# Side chains at the interface of a minibinder for elongation factor Ts

The target is bacterial elongation factor Ts.

Target sequence: MLRLVAKIGENINIRRIAVLEGDVLGSYQHGARIGVLVAAKGADEELVKQLAMHVAASKPEFVKPEDVSAEVVEKEYQVQLDIAMQSGKPKEIAEKMVEGRMKKFTGEVSLTGQPFVMEPSKSVGQLLKEHNADVTGFIRFEVGEGIEKVETDFAAEVAAMSKQF

Starting binder sequence: SIVLLEAEIKEERMIIREASEAMTMLFEMVADVTLQIRAVGNSDLKELRRLLRLYRGLREAFKWFRRERRKARRRLRRAQRELRRARAQ

Here is the predicted structure of the unmutated complex.
């Protein structure tokens, strides 16, 4: 099992430490401003690279719909319920509206629920199933001033680690 | 109802914004891959074929988001017209 501990600093302070675990790591750097790491199981090197590019473009917040935190789910549920209640719809119809919108919401913010950028007719979840693969985690960075130095060091470090495995 | 139309308009604006951001990113990815294709040339045919597949995929993705944005723009205009009518009553 691969473990990667990443340090993300801005100026003189360490801002974030994240741990990714998986059988394979993929990375993608977009210019000086955006970097992505993806940890996966059962995927080959090309697939994890394409998944990293997907994450860069589509900005998922969670890996799977079931990973969406209870706090995020409850907050969005209340927003949708308020809208439905204010519309004057019968209770059963309002509940169906909220149910449908919650499913759409959790899919849209999750990697596996998103249309795959390289083949949008299928979801990332379908793609992973076809390859007998799973994504265990990802990190996406997008920063302002100073990003070139951080991304360069980070990308080089990740590449070195990936070659060792 | 007015509140549902307002919510729909907000959602369509978000879809349009997100599609536009994805299109910008994909355009930049295509540009980067094009530079890589030029750099590889015929020196590594396996890598060249991989890059050409990636190039085609990124272009198709761009077109897909453009199509989705166009659909969302049409839905937005329709919802805005309906909201005007609802408020006039």
């Amino acid at each position: 099992m691969l473990r990667l501990v990443a340090k993300i600093g801005e100026n003189i302070n360490i801002r974030r430490i994240a741990v990714l675990e998986g059988d394979v790591l993929g990375s993608y750097q977009h210019g000086a401003r955006i970097g992505v790491l993806v940890a996966a199981k059962g995927a080959d090197e090309e697939l994890v690279k394409q998944l990293a590019m997907h994450v860069a473009a589509s900005k998922p917040e969670f890996v799977k719909p079931e990973d969406v935190s209870a706090e995020v789910v409850e907050k969005e549920y209340q927003v949708q319920l308020d809208i439905a209640m204010q519309s004057g719809k019968p209770k059963e119809i309002a509940e169906k509206m909220v149910e449908g919108r919650m499913k759409k919401f959790t899919g849209e913010v999750s990697l596996t629920g998103q249309p795959f950028v390289m083949e949008p007719s299928k979801s990332v979840g379908q793609l992973l199933k076809e390859h007998n693969a799973d994504v265990t985690g990802f990190i996406r960075f997008e920063v302002g001033e100073g990003i070139e130095k951080v991304e360069t060091d980070f990308a080089a470090e990740v590449a070195a680690m990936s070659k060792q495995f | 109802s007015i509140v549902l139309l307002e919510a729909e308009i907000k959602e369509e604006r978000m879809i349009i914004r997100e599609a536009s951001e994805a299109m910008t990113m994909l355009f930049e990815m295509v540009a980067d891959v094009t530079l890589q294709i030029r750099a590889v040339g015929n020196s590594d045919l396996k890598e060249l074929r991989r890059l050409l597949r990636l190039y085609r995929g990124l272009r198709e993705a761009f077109k897909w988001f453009r199509r989705e944005r166009r659909k969302a723009r049409r839905r937005l205009r329709r919802a805005q017209r309906e909201l005007r009518r609802a408020r006039a009553q």

Every structure and binding outcome here is a computed prediction, not a measurement.

## The middle of helix 1

Trial 1. What does M29→I do to the starting binder, the first reference?

Result: Predicted affinity falls sharply. Binder M29 rests against target Y28 and M53, whereas the I29 variant cannot be placed reliably on the target. Both side chains are hydrophobic, so the site probably needs the reach and flexibility that a short, branched one lacks.

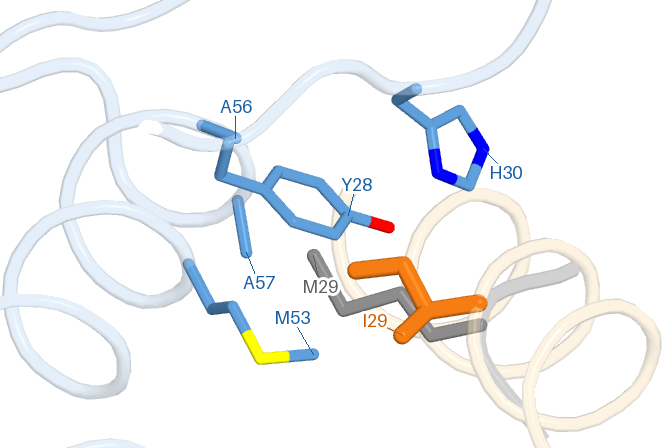
M29→I near target Y28 and M53, with the old side chain gray, the new one orange and target residues blue. Throughout, dashed lines are the polar contacts of just the one model drawn; the text follows the consensus of the predictions, so the two can differ.

Trial 2. How does the neighboring edit E28→F fare?

Result: It is predicted to be very harmful. Binder E28 hydrogen-bonds to target H30, and with F28 the model finds no dependable arrangement. A phenyl ring cannot replace that bond, which may explain the loss.

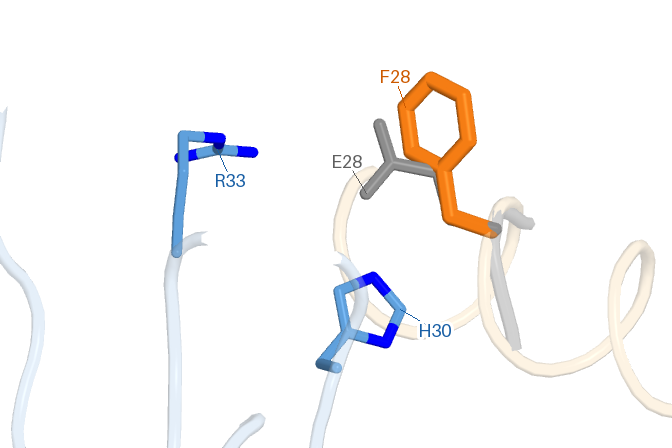
E28→F beside target H30 and R33.

Trial 3. What follows from M25→H, about one turn back?

Result: The variant is predicted to bind far worse. Binder M25 nestles among target H30, I34 and A57, while H25 leaves the binder's placement uncertain. A rigid, polar ring seems poorly suited to this largely nonpolar patch.

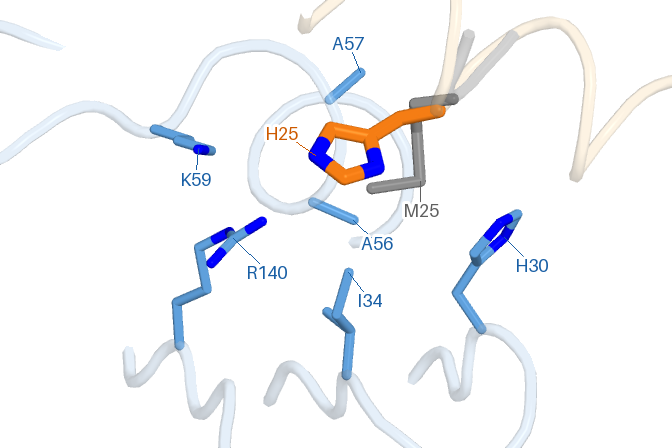
M25→H among target H30, I34, A56 and A57.

Trial 4. Does reversing a charge with E18→K matter?

Result: The variant outperforms the reference in silico and replaces it. Neither E18 nor K18 holds a steady contact with the target here, so the contacts do not explain the gain. Longer-range electrostatics may contribute.

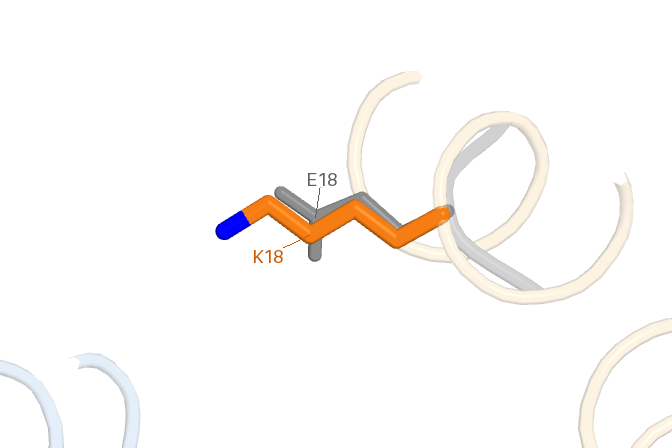
E18→K, with no target residue close enough to draw.

## The N-terminal end of helix 1

Trial 5. What happens when V3→M lengthens a side chain near the binder's tip?

Result: The modelled interaction gets weaker. Binder V3 sits against target I83, Q86 and S87, but M3 finds no lasting partner. Compact valine apparently fits this stretch of target helix better.

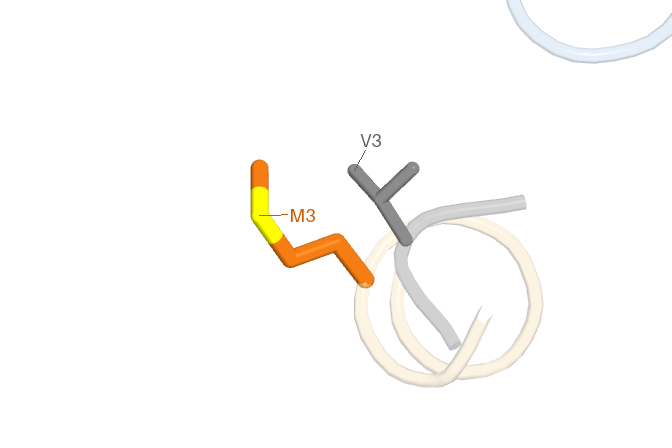
V3→M, with no target residue within drawing range.

Trial 6. What is the effect of removing a charge with E11→Q?

Result: Predicted affinity falls. Binder E11 forms salt bridges with target R101 and K104, while Q11 has no steady contact. Those bridges probably outweigh any repulsion from nearby target E108. Elsewhere, binder L4 gains target I83 and binder L26 gains target A57, as binder V3 loses target S87.

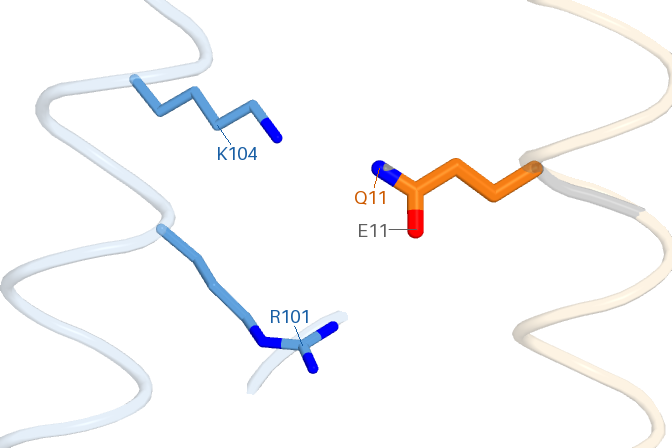
E11→Q with target R101 and K104.

Trial 7. Back at the tip, how does the polar edit V3→Q compare?

Result: It underperforms in silico. Binder Q3 keeps valine's contact with target Q86 but gives up I83 and S87. An amide is likely a poorer partner for hydrophobic I83.

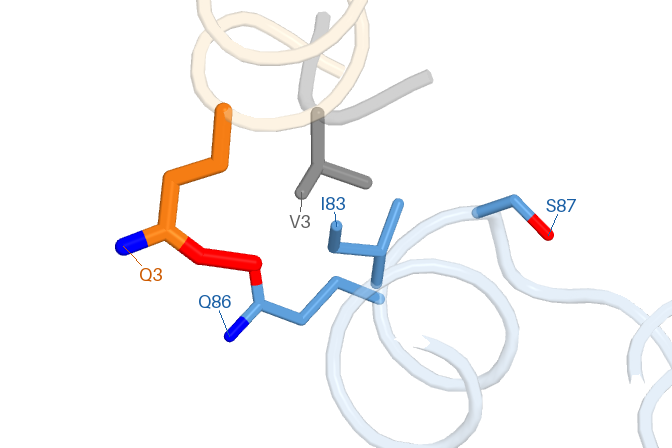
V3→Q beside target I83, Q86 and S87.

Trial 8. What does L4→N do, one residue along?

Result: The modelled interaction gets much weaker. Binder L4 leans on target S87, whereas N4 only grazes I83, Q86 and S87. Binder V3 also loses target S87, and binder A7 loses target I83, suggesting that leucine's nonpolar bulk helps seat this whole end of the helix.

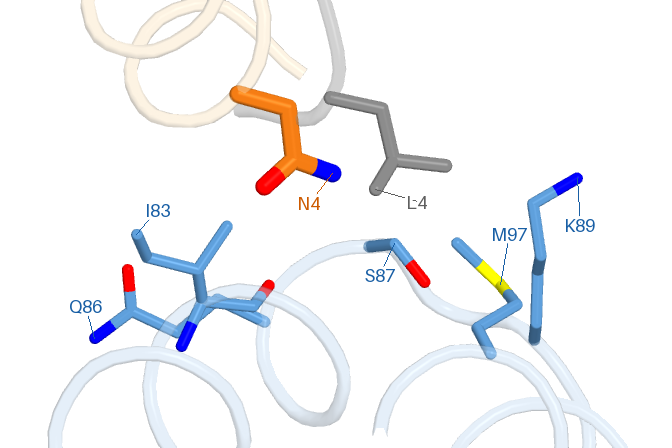
L4→N near target I83, Q86, S87 and M97.

Trial 9. How does an aromatic ring fare in V3→Y?

Result: The edit is predicted to be harmful. Of valine's target partners, Y3 retains only Q86, although binder S1 now meets target S87. Methionine, glutamine and tyrosine differ in chemistry but are all longer than valine, so size is a plausible common problem.

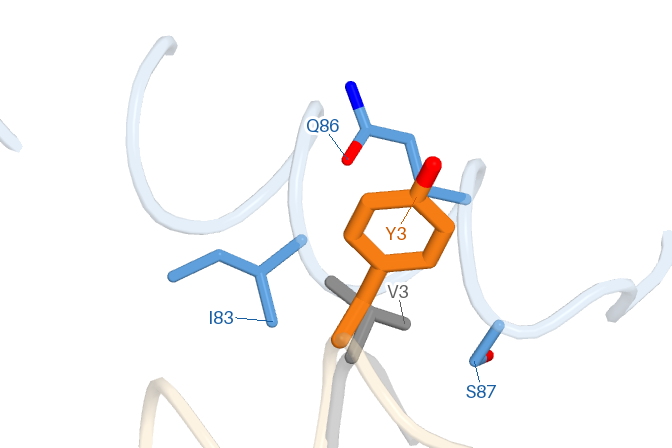
V3→Y facing target I83, Q86 and S87.

## Helix 1 from its center onward

Trial 10. What comes of enlarging a central side chain with A22→I?

Result: Predicted affinity rises greatly, and this variant, which also carries K18, becomes the reference. Binder A22 hardly reaches target A57, while I22 presses against S58. Binder K18 now also lies against target S58 and hydrogen-bonds to its backbone, so isoleucine may fill a gap and settle its surroundings. On helix 2, binder A61 trades target V117 for P120, and binder L54 loses target M118.

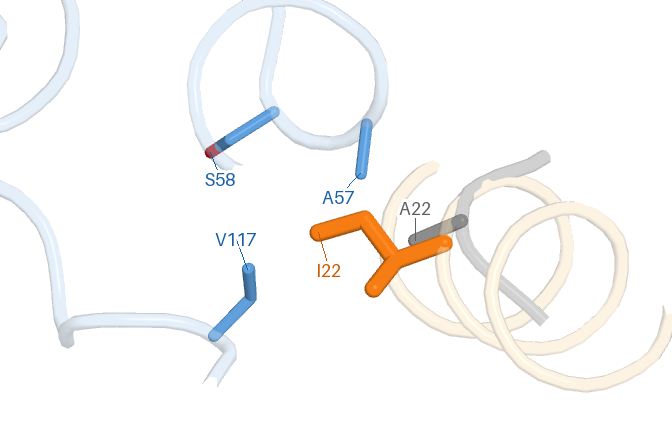
A22→I with target A57, S58 and V117.

Trial 11. What about the bulkier I22→Y?

Result: This variant is predicted to bind worse. Binder Y22 touches target A57 and V117 as well as S58, and binder L26 gains V117. However, binder K18 loses its hold on target S58, and binder W64 leaves target P115. The ring may be too large to fit without displacing other contacts.

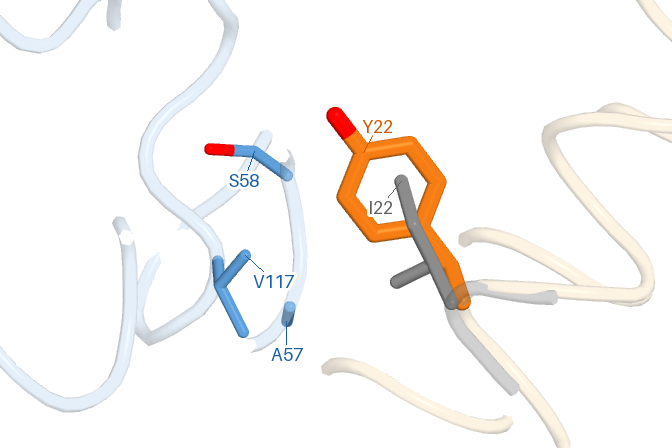
I22→Y beside target A57, S58 and V117.

Trial 12. How does M25→Q, similar in length but polar, compare?

Result: It underperforms the reference in silico. Binder M25 contacts target H30, I34, A56 and A57, but Q25 keeps only A57, and the binder shifts. Binder D32 gains hydrogen bonds to target Y28 and H30, while binder E28, V3 and A61 lose target H30, I83 and P120, respectively. As with histidine, polarity seems unwelcome here.

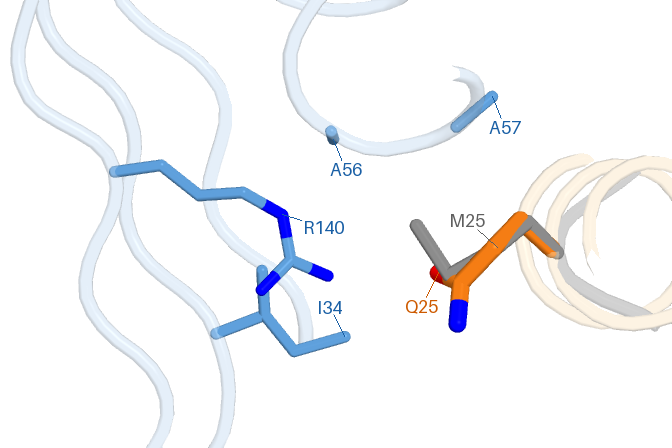
M25→Q near target I34, A56 and A57.

Trial 13. Does A39→V, at the far end of helix 1, make a difference?

Result: It is predicted to be harmless but brings no gain, so the reference keeps A39. Neither side chain steadily contacts the target, consistent with a position outside the interface.

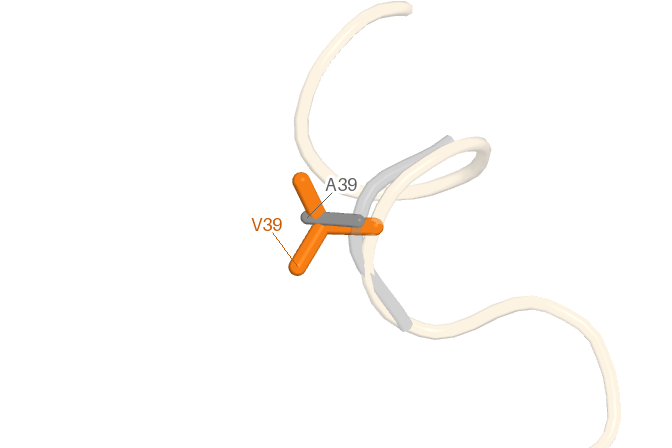
A39→V, with no target residue near enough to show.

## The face of helix 2

Trial 14. What does exchanging hydrophobic side chains with L54→F do?

Result: Predicted affinity is about the same, and L54 stays. Leucine touches target M53, and phenylalanine adds M118. Binder I22 also gains target V117, and binder M29 gains target M118. These flexible target methionines seem to accommodate either shape without rewarding the extra contact.

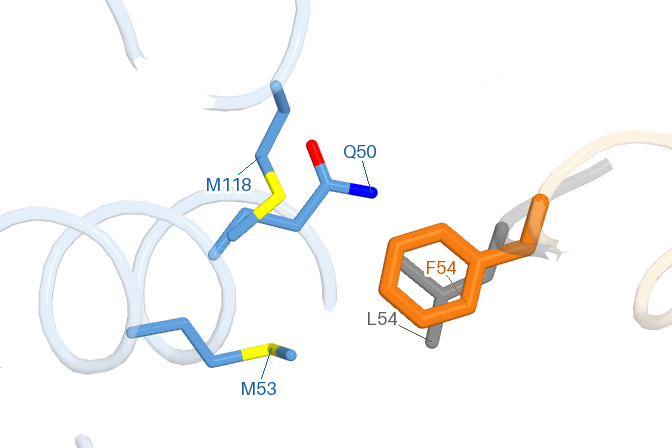
L54→F among target Q50, M53 and M118.

Trial 15. What happens when A61→G removes a methyl group?

Result: The edit is predicted to be helpful and joins the reference. Binder A61 rests on target P120, whereas G61 only brushes V117 and P120. Binder R53 gains a salt bridge to target E46, and binder L26 and L54 gain target V117 and M118, respectively, though binder V3 loses target I83. Glycine usually destabilizes helices, but here it may let neighboring side chains settle closer to the target.

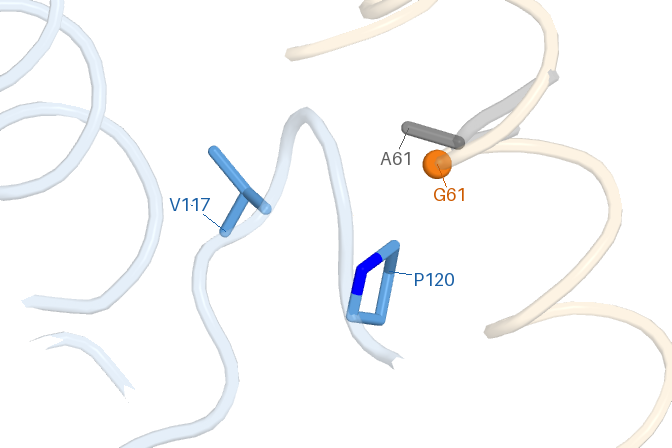
A61→G next to target V117 and P120.

Trial 16. How does G57→F, one turn away, fare?

Result: The modelled interaction is essentially unchanged, so G57 remains. Glycine skims target V117 and M118, while F57 lies against M118. Binder R50 loses target E46, perhaps offsetting the added packing.

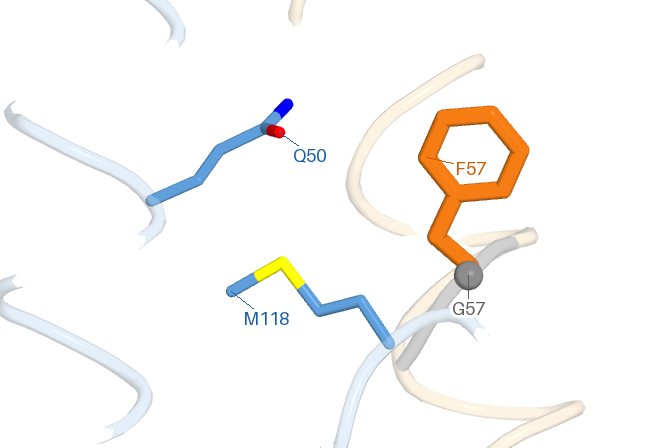
G57→F with target Q50 and M118.

## The whole interface

The best design carries E18→K, A22→I and A61→G, and is predicted to bind far better than the start, with a confidently modelled interface.

Final binder sequence: SIVLLEAEIKEERMIIRKASEIMTMLFEMVADVTLQIRAVGNSDLKELRRLLRLYRGLREGFKWFRRERRKARRRLRRAQRELRRARAQ

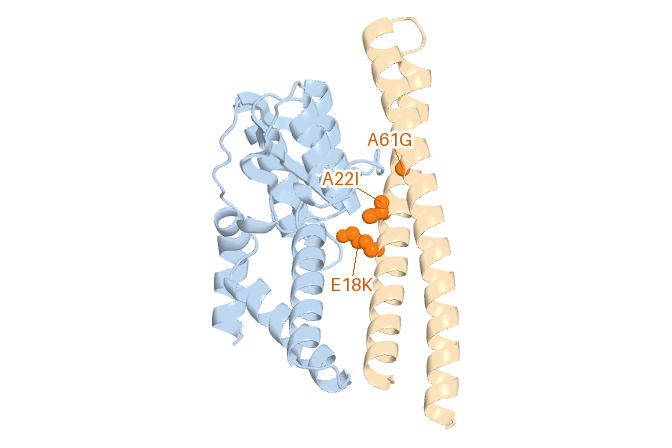
The final complex, with the target pale blue, the binder pale orange and side chains that differ from the start as orange spheres.

At the center of helix 1, the predictions favor flexible, nonpolar side chains: binder M25 against target H30, I34, A56 and A57, and binder M29 against target Y28 and M53. Binder E28 supplies a hydrogen bond to target H30, while medium-sized I22 and long, basic K18 meet target S58. Toward the N terminus, they favor compact V3 and hydrophobic L4 around target Q86 and S87, with acidic E11 opposite target R101 and K104.

On helix 2, binder L54, L58, W64 and F65 cover target M53 and the loop from P115 to P120, and binder R53 pairs with target E46. Of these binder positions only 54 is varied, and it accepts leucine or phenylalanine. Glycine is preferred to alanine at 61.

The predictions argue against polar replacements at binder positions 4 and 25, longer side chains at 3, loss of charge at 11, aromatic rings at 22 and 28, and branched isoleucine at 29.